Side-chain changes in an antibody Fv designed against a MafI family immunity protein

The starting design was an antibody Fv set against a largely helical face of its target, a MafI family immunity protein from Streptomyces. All structures and outcomes here are model predictions, untested by experiment.

Target sequence: MTVDREALQASWNQTRGHLEAARAHLAGLPDIDLSATLEVLAHDELELAFDCLAELGDDLDLPLSFWKYLDRAAREMRLYSDALHKPHLTAADLCLRHIAAASEQE

Starting design: VH: QVQLVQSGAEVKKPGSSVKVSCEASGVTFDDAMASWVRQAPGQGLEWMGGINLYYGTTNYAQKFQGRVTITADGLTSTVYMELSRLRSEDTAVYFCARLDFDDVDDDSLPMIWGQGTMVTVSA VL: DIQMTQSPSSLSASVGDRVTITCRASQSIFNALNWYQQKPGKAPSLLIFSASILASGVPSRFSGSGSGTDFTLTISSLQPEDFATYYCQQTHSGKRTFGQGTKVEIK

Modelled complex:
Amino acid sequence: MTVDREALQASWNQTRGHLEAARAHLAGLPDIDLSATLEVLAHDELELAFDCLAELGDDLDLPLSFWKYLDRAAREMRLYSDALHKPHLTAADLCLRHIAAASEQE
Amino acid sequence: QVQLVQSGAEVKKPGSSVKVSCEASGVTFDDAMASWVRQAPGQGLEWMGGINLYYGTTNYAQKFQGRVTITADGLTSTVYMELSRLRSEDTAVYFCARLDFDDVDDDSLPMIWGQGTMVTVSA
Amino acid sequence: DIQMTQSPSSLSASVGDRVTITCRASQSIFNALNWYQQKPGKAPSLLIFSASILASGVPSRFSGSGSGTDFTLTISSLQPEDFATYYCQQTHSGKRTFGQGTKVEIK
Repeated sequence: MTVDREALQASWNQTRGHLEAARAHLAGLPDIDLSATLEVLAHDELELAFDCLAELGDDLDLPLSFWKYLDRAAREMRLYSDALHKPHLTAADLCLRHIAAASEQE
Repeated sequence: QVQLVQSGAEVKKPGSSVKVSCEASGVTFDDAMASWVRQAPGQGLEWMGGINLYYGTTNYAQKFQGRVTITADGLTSTVYMELSRLRSEDTAVYFCARLDFDDVDDDSLPMIWGQGTMVTVSA
Repeated sequence: DIQMTQSPSSLSASVGDRVTITCRASQSIFNALNWYQQKPGKAPSLLIFSASILASGVPSRFSGSGSGTDFTLTISSLQPEDFATYYCQQTHSGKRTFGQGTKVEIK
């Protein structure tokens, strides 16, 4: 099976877009230090950016859309089910719990 | 679809205040951020301030600190900008802009702009 | 407040030209930079967010690059509808300052 380099690059751009949309929720909030998150995003360390955003978001009262953007990124990066991504399981678990909690409140 | 409709043009005297409204339709009110941006005739864009509608928190450009107040009314889905102690240099078109988070299926940030409100300050 | 310095302030170009506009921040803003297009008598529209991500519906001839303090907007092959004024804006702080703008005119 041949890897399509254009499709792979499009997938990375889409994931970056979802992470940046989640980050946009945090812009301008008082007392939030985004420097670590911005650093990892600027270096395209997208899995680490997901971790930073999920952990920051867990301490905040954010709308469901924030967690939905993170969920999209996690699925694109296969952070929920791949044993190779075990270092991200804590952040992935936070994201899934927030999604599940919002569905039960509906 | 989603639209921002601003209040109409105003003519004001120096020393007075102006309050411009920006009403959102077709969106949920509190999952967004709103900004006010002005543009004097023939000049560039100038960010005045913004409000996070989910938290109700505001930020203002230093230049306008103490003269500008941004508020929101969730019942009418309207954001307001009030500028006090007007001067002739405040003559400009005032735009509202909204960053809306309700379309998570898109991989871009949806941003919507109002049509602009001309405020003229003259003696 | 973070100062954003744009250059050039204006340029003349022909259809098909490659156009490059730069933006410099007074301090590091990482990748927290938007680009906007504005046509006369109209509100601005978002072209690029987070330095390099194209907004929905924006043609692929537009691209953004840079991080830290130096950023570039590129139009690879200028089209008639691209004659407009372009603005950068930092989104790093809660105070979202604009550059002074770059007017792109037809030659």

Numbering runs sequentially along each chain, and binder residues are marked VH or VL. VH Tyr54 and VH Tyr55, in CDR-H2, covered the target loop from Asp61 to Pro63. CDR-H3 lay across the helices bearing target Ala21, Ala24 and Tyr69. CDR-L2 sat around target Glu20, and CDR-L1 reached the helix carrying Leu38 and Ala42. Each step was compared with its parent, the best design up to that point.

Step 1 changed VL Phe30 to Leu. The ring had rested on target Leu38 and Glu39. With leucine in place, the binder was predicted to bind far worse, and the change was dropped. No reliable pose emerged, so the cause is uncertain, though leucine's shape may have suited this helix surface poorly.

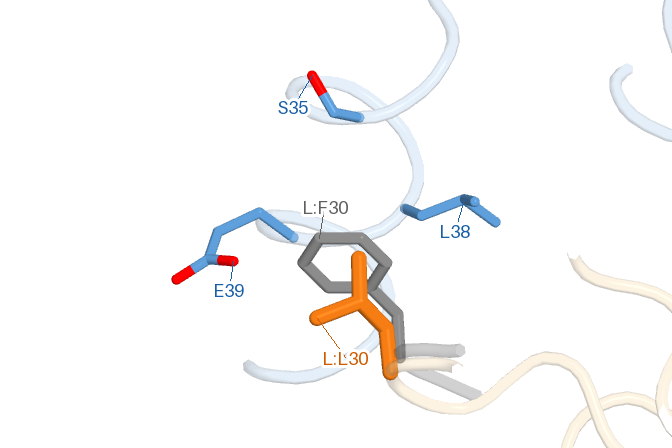
VL Phe30 to Leu near target Ser35, Leu38 and Glu39, with the old side chain gray, the new one orange and the target's residues blue. Throughout, dashed lines are the polar contacts of just the one model drawn; the text goes by what most predictions agree on, which may be fewer bonds.

Step 2 changed VH Tyr55 to Trp. The tyrosine had lain against target Leu29, Asp61 and Leu62, and hydrogen-bonded to the Asp61 backbone. The predicted outcome for binding was essentially no change, so the parent stayed. Tryptophan lost that bond but kept the packing and also reached Leu60, while VH Tyr54 picked up a bond to the Asp61 backbone. The site apparently had room for a larger ring without rewarding it.

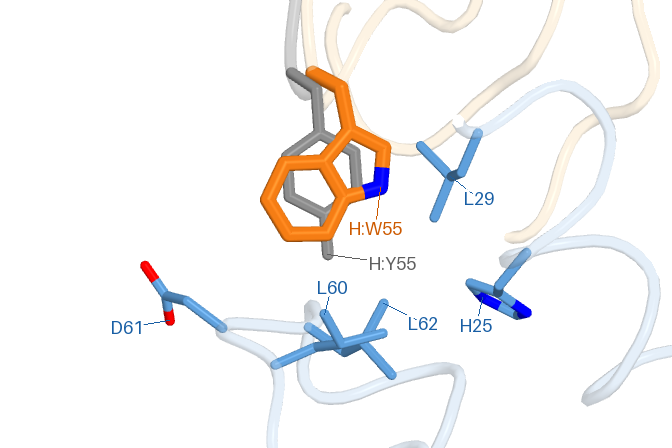
VH Tyr55 to Trp among target Leu29, Leu60, Asp61 and Leu62.

Step 3 changed VL Asn31, which hydrogen-bonded to target Glu20 and touched Ala42, to Tyr. The variant performed worse than the parent in the prediction and was set aside. Its placement was too uncertain to read contacts from, but a bulky ring may have crowded the space between the two target helices.

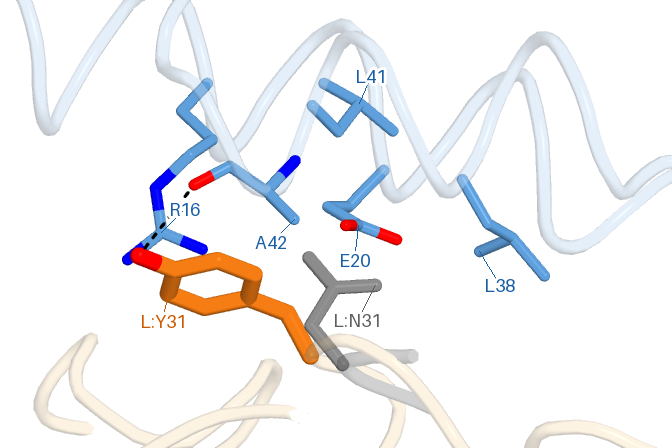
VL Asn31 to Tyr near target Glu20, Leu38 and Ala42.

Step 4 combined VH Asp105 to Gly with VL Ser50 to Thr. The aspartate had formed a salt bridge with target Arg72, and the serine had hydrogen-bonded to Glu20 and Arg23. With both in place, predicted binding was far worse, and neither was kept. The model found no dependable arrangement. Glycine removes a charge and loosens a loop, while threonine adds a methyl group, and this step could not separate their effects.

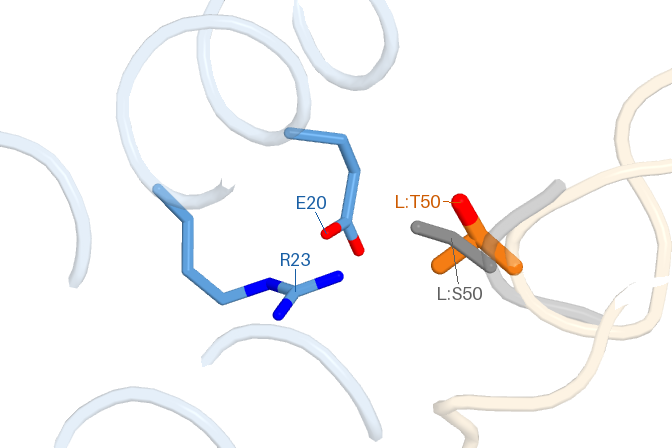
VL Ser50 to Thr beside target Glu20 and Arg23.

Step 5 changed VH Tyr54 to Leu. The tyrosine had covered target Asp61, Leu62 and Pro63 and hydrogen-bonded to Asp61. The computed outcome was a decline in binding, and tyrosine stayed. The complex could not be placed with confidence. Leucine has neither a hydroxyl nor a flat face to lay against a proline, and either loss could have mattered.

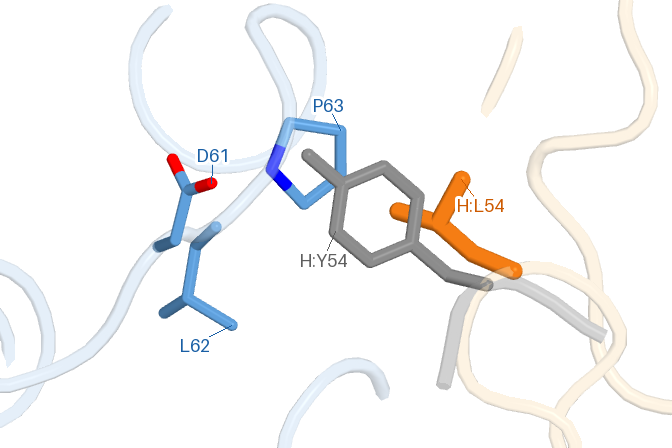
VH Tyr54 to Leu at target Asp61, Leu62 and Pro63.

Step 6 changed VL Ile53, which sat on target Arg16, Gly17 and Glu20, to Leu. This variant was predicted to perform better and became the parent. Leucine lay against Asn13 and Arg16, and VH Met33 came into contact with target His25. Moving the branch point one carbon outward probably let the side chain settle better along the helix and the nonpolar stem of the arginine.

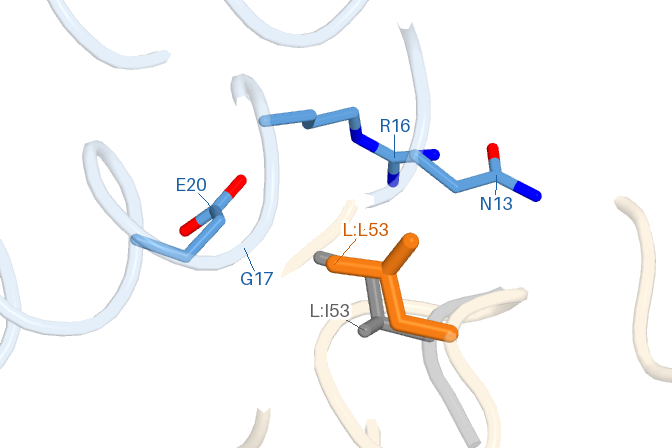
VL Ile53 to Leu along target Asn13, Arg16, Gly17 and Glu20.

Step 7 changed VH Tyr55 to Phe, removing the hydroxyl from the ring that met target Leu29, Asp61 and Leu62. With phenylalanine in place, the binder was expected to bind better, and the change was carried forward. The packing remained, though the bond to the Asp61 backbone disappeared and VH Tyr54 also lost a bond to Asp61. New hydrogen bonds joined VH Asn59 to the target Gly28 backbone and the VH Asp106 backbone to target His18. Taken with the tryptophan result, this suggested that a compact, wholly nonpolar ring best suited the two leucines.

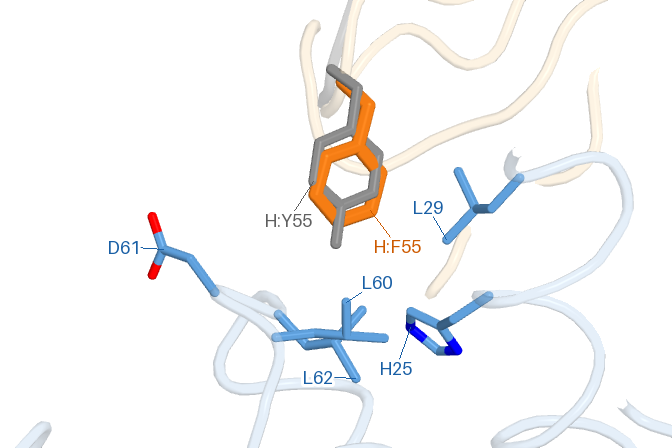
VH Tyr55 to Phe among target Leu29, Asp61 and Leu62.

Step 8 paired VH Asp103 to Asn with VL Phe30 to Asp. The aspartate had no lasting contact with the target, while the ring lay on Leu38 and Glu39. The predicted outcome was a decline, and both changes were discarded. VH Asn103 stayed clear of the target, VL Asp30 touched Leu38 and Ala42, and VL Asn31 lost its bond to Glu20. A carboxylate beside a leucine and near a glutamate was a plausible liability, although neither change was tested alone.

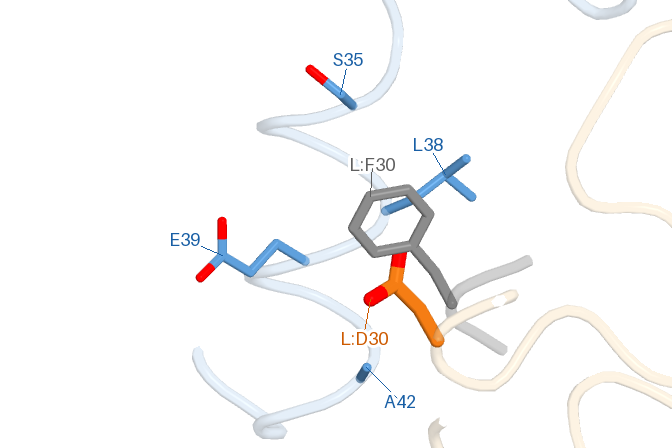
VL Phe30 to Asp near target Leu38, Glu39 and Ala42.

Step 9 changed VL Leu53, which in this parent touched target Asn13, Arg16 and Glu20, to Asp. The variant was computed to perform far worse, so leucine was retained. Aspartate formed a salt bridge with Arg16 but gave up the packing, and the VL Ser50 backbone lost a bond to that arginine. An exposed ion pair competes with water, and this one probably could not repay the lost nonpolar contact, especially with Glu20 nearby.

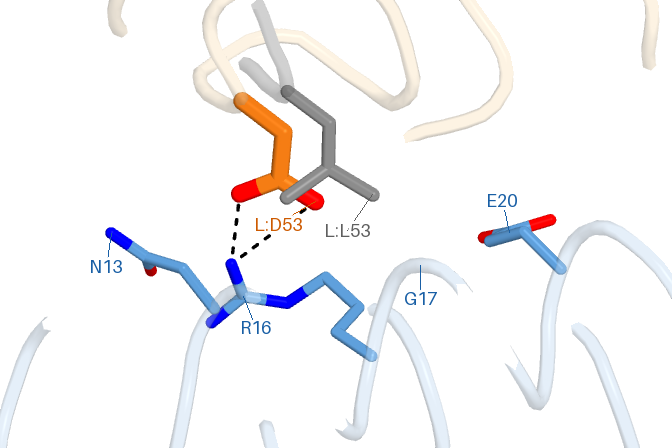
VL Leu53 to Asp beside target Asn13, Arg16 and Glu20.

Step 10 changed VH Asp107, which leaned on target Gln14, to Pro. With proline in place, predicted binding was about the same, and the parent stood. Proline lay on Gly17 and His18. The backbones of VH Asp103 and VH Val104 gained bonds to target Tyr69 and His18, respectively, while VH Asp106 lost its bond to His18. The loop seemed to exchange one set of contacts for a comparable one.

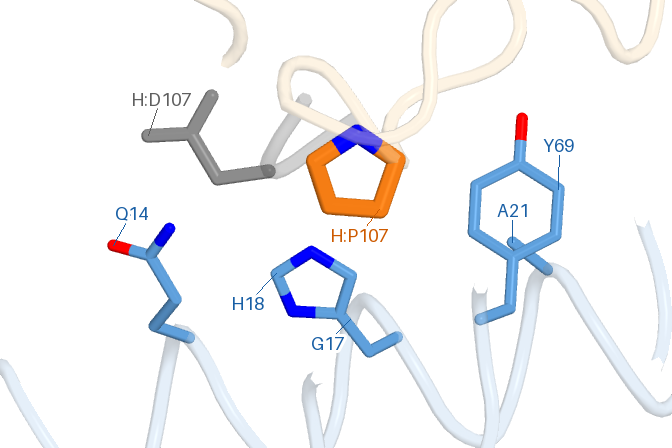
VH Asp107 to Pro near target Gln14, Gly17 and His18.

Step 11 changed VH Tyr54 to Asn. Here the tyrosine spanned target Asp61 to Pro63 and bonded to the Asp61 backbone. The modelled outcome for binding was a decline, and the change was not kept. Asparagine reached only Pro63, and new bonds from VH Asn52 to the target backbone at His25 and Ala27 did not make up the difference. Since both a nonpolar and a polar replacement had fared worse, the tyrosine's broad ring and long reach probably mattered.

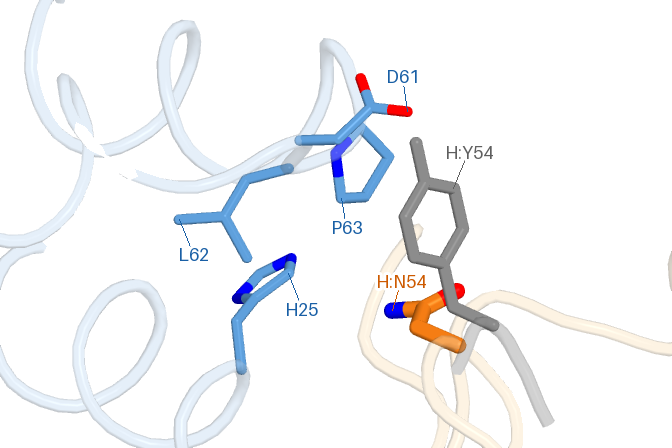
VH Tyr54 to Asn at target Asp61, Leu62 and Pro63.

Step 12 combined VH Phe55 to Tyr with the framework change VL Phe49 to Leu. The VH ring had contacted target Leu29, Asp61 and Leu62, and the VL ring Gly17 and Glu20. This variant was predicted to perform worse and was dropped. Tyrosine regained its bond to the Asp61 backbone but left Leu62, and VL Leu49 only grazed Glu20. Reversing step 7 would be expected to cost something by itself, so the leucine's share remained unknown.

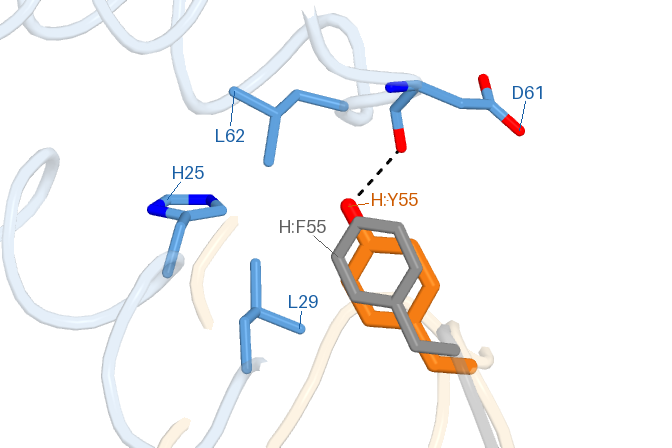
VH Phe55 to Tyr among target Leu29, Asp61 and Leu62.

Step 13 changed VL Phe30, still on target Leu38 and Glu39, to Ile. With isoleucine in place, the binder was expected to bind about as well, and the parent was unchanged. Isoleucine kept both contacts and added Ser35, so an aromatic ring was apparently not essential. The contacts did not explain why leucine had fared so differently in the earlier parent.

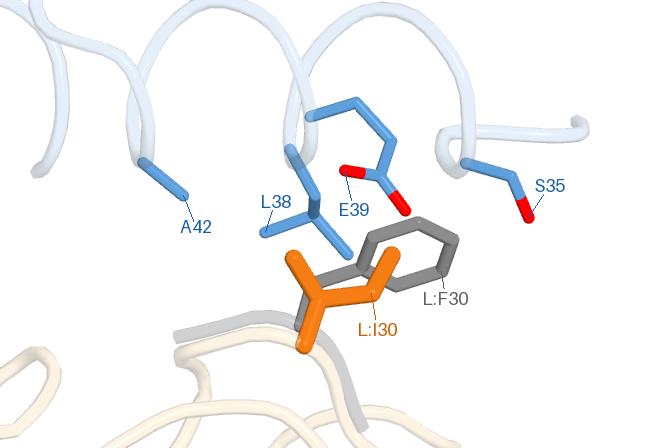
VL Phe30 to Ile against target Ser35, Leu38 and Glu39.

Step 14 changed VL Ser50 to Asp. The serine had hydrogen-bonded to target Glu20 and, through its own backbone, to Arg16. The predicted outcome was a decline in binding, and serine stayed. Aspartate kept the backbone bond and formed a salt bridge with Arg23, but put a negative charge close to Glu20. Replacing a hydrogen-bond donor with a like charge probably outweighed the new bridge.

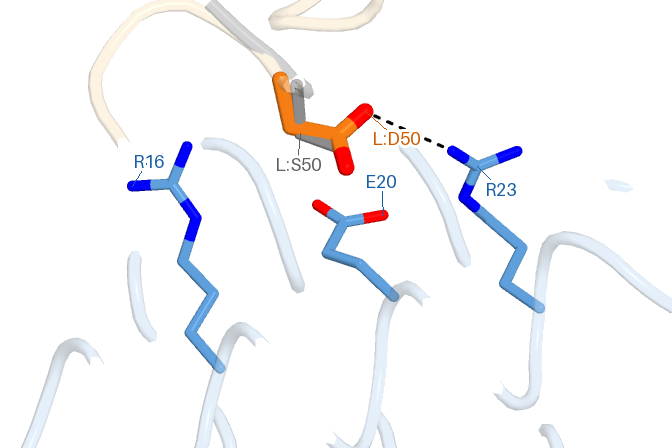
VL Ser50 to Asp among target Arg16, Glu20 and Arg23.

Step 15 changed VH Asp105, by now only brushing target Arg72, to Ser. In the prediction the variant performed on par with the parent and was not adopted. Serine made faint contact with His18, Tyr69 and Arg72, while VH Asp106 formed a salt bridge with the arginine. A neighbouring acid could apparently serve as its partner.

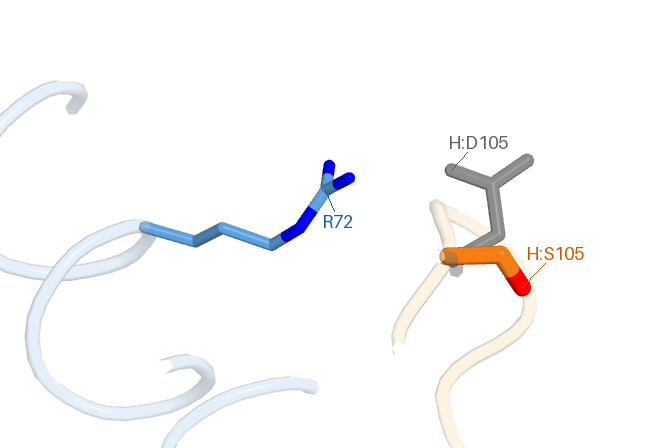
VH Asp105 to Ser beside target Arg72.

Step 16 changed VH Asp103, which made no persistent target contact, to Gln. With glutamine in place, computed binding was about the same, and the parent was kept. The longer side chain scarcely reached target Tyr69, suggesting that it contributed little to the interface.

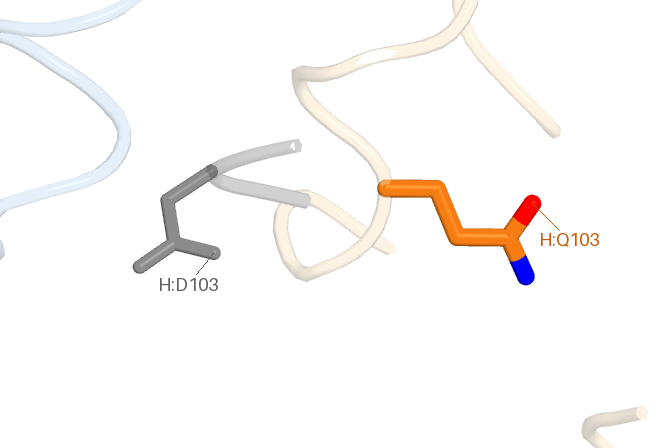
VH Asp103 to Gln, with the old binder laid onto the new pose and no target residue close enough to draw.

Step 17 changed VH Asp107, next to target Gln14, to Tyr. The predicted outcome for binding was no real change, so aspartate remained. Tyrosine covered Gln14, Gly17 and His18, but VH Asp106 lost its backbone bond to His18 and VH Met33 left target Ala27. As with proline, gains here seemed to be offset elsewhere.

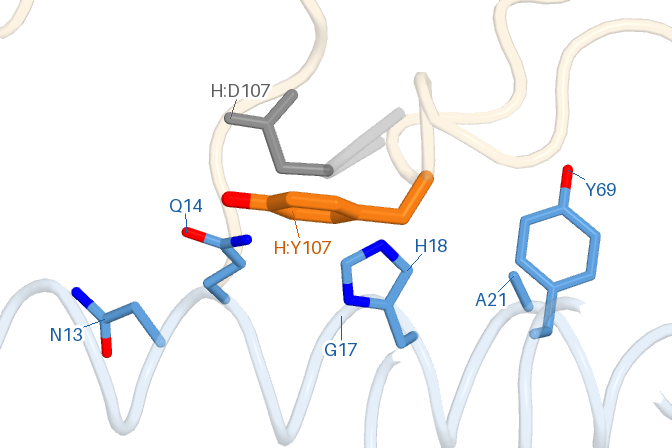
VH Asp107 to Tyr over target Gln14, Gly17 and His18.

Step 18 paired VH Ser108 to Pro with VL Asn31 to Ser. The VH serine had no regular contact with the target, while the asparagine bonded to Glu20 and touched Ala42. The variant was predicted to perform better than the parent, and both changes were kept. VH Pro108 settled on Gly17 and His18, and VL Ser31 held Ala42 without the Glu20 bond. In CDR-L3, the VL Thr91 backbone bonded to target Arg23 and VL His92 met Leu38. Proline may have stiffened CDR-H3 while covering the flat patch at the glycine, and the smaller serine may have allowed a closer approach, but neither can be credited alone.

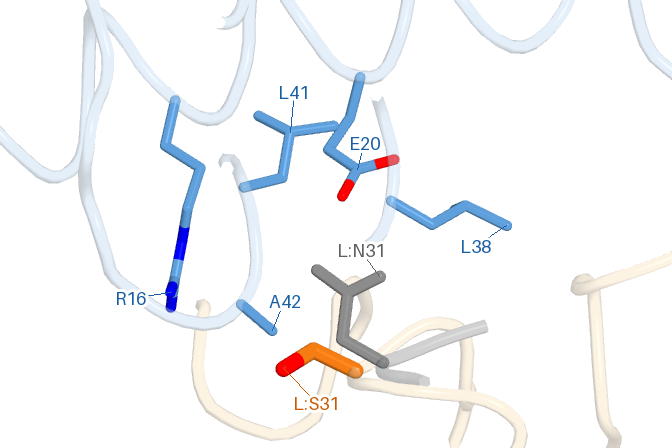
VL Asn31 to Ser near target Glu20, Leu38 and Ala42.

That design was the best overall, with a confidently modelled interface and far better predicted binding than the start. It carried VL Ile53 to Leu, VH Tyr55 to Phe, VH Ser108 to Pro and VL Asn31 to Ser.

Final design: VH: QVQLVQSGAEVKKPGSSVKVSCEASGVTFDDAMASWVRQAPGQGLEWMGGINLYFGTTNYAQKFQGRVTITADGLTSTVYMELSRLRSEDTAVYFCARLDFDDVDDDPLPMIWGQGTMVTVSA VL: DIQMTQSPSSLSASVGDRVTITCRASQSIFSALNWYQQKPGKAPSLLIFSASLLASGVPSRFSGSGSGTDFTLTISSLQPEDFATYYCQQTHSGKRTFGQGTKVEIK

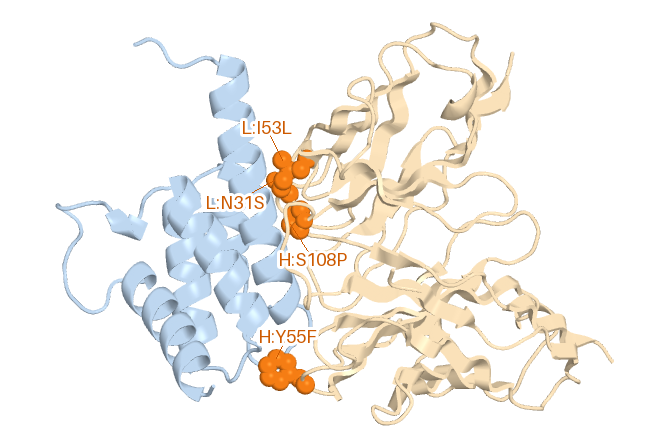
The whole final complex, with the target pale blue, the binder pale orange and the side chains that differ from the start as orange spheres.

Against this target, the predictions favored well-fitted packing. The loop from Asp61 to Pro63, together with Leu29, was best met by tyrosine at VH 54 and phenylalanine at VH 55. The helix carrying Asn13 and Arg16 favored leucine at VL 53, and Glu20 a small neutral donor, serine, at VL 50. Target Leu38 and Glu39 accepted phenylalanine or isoleucine at VL 30. Proline at VH 108, over Gly17 and His18, and serine at VL 31, by Ala42, were favored as a pair. VH Phe101, VH Val104 and VH Leu109 supplied nonpolar contact with the central helices in both the starting and final designs, though they were never varied. VH 103, 105 and 107 tolerated the single changes tried.

The predictions argued against smaller side chains at VH 54, tyrosine at VL 31 and leucine at VL 30. They also argued against acids at VL 50 and VL 53, near target Glu20, even when those acids formed salt bridges with the neighbouring arginines.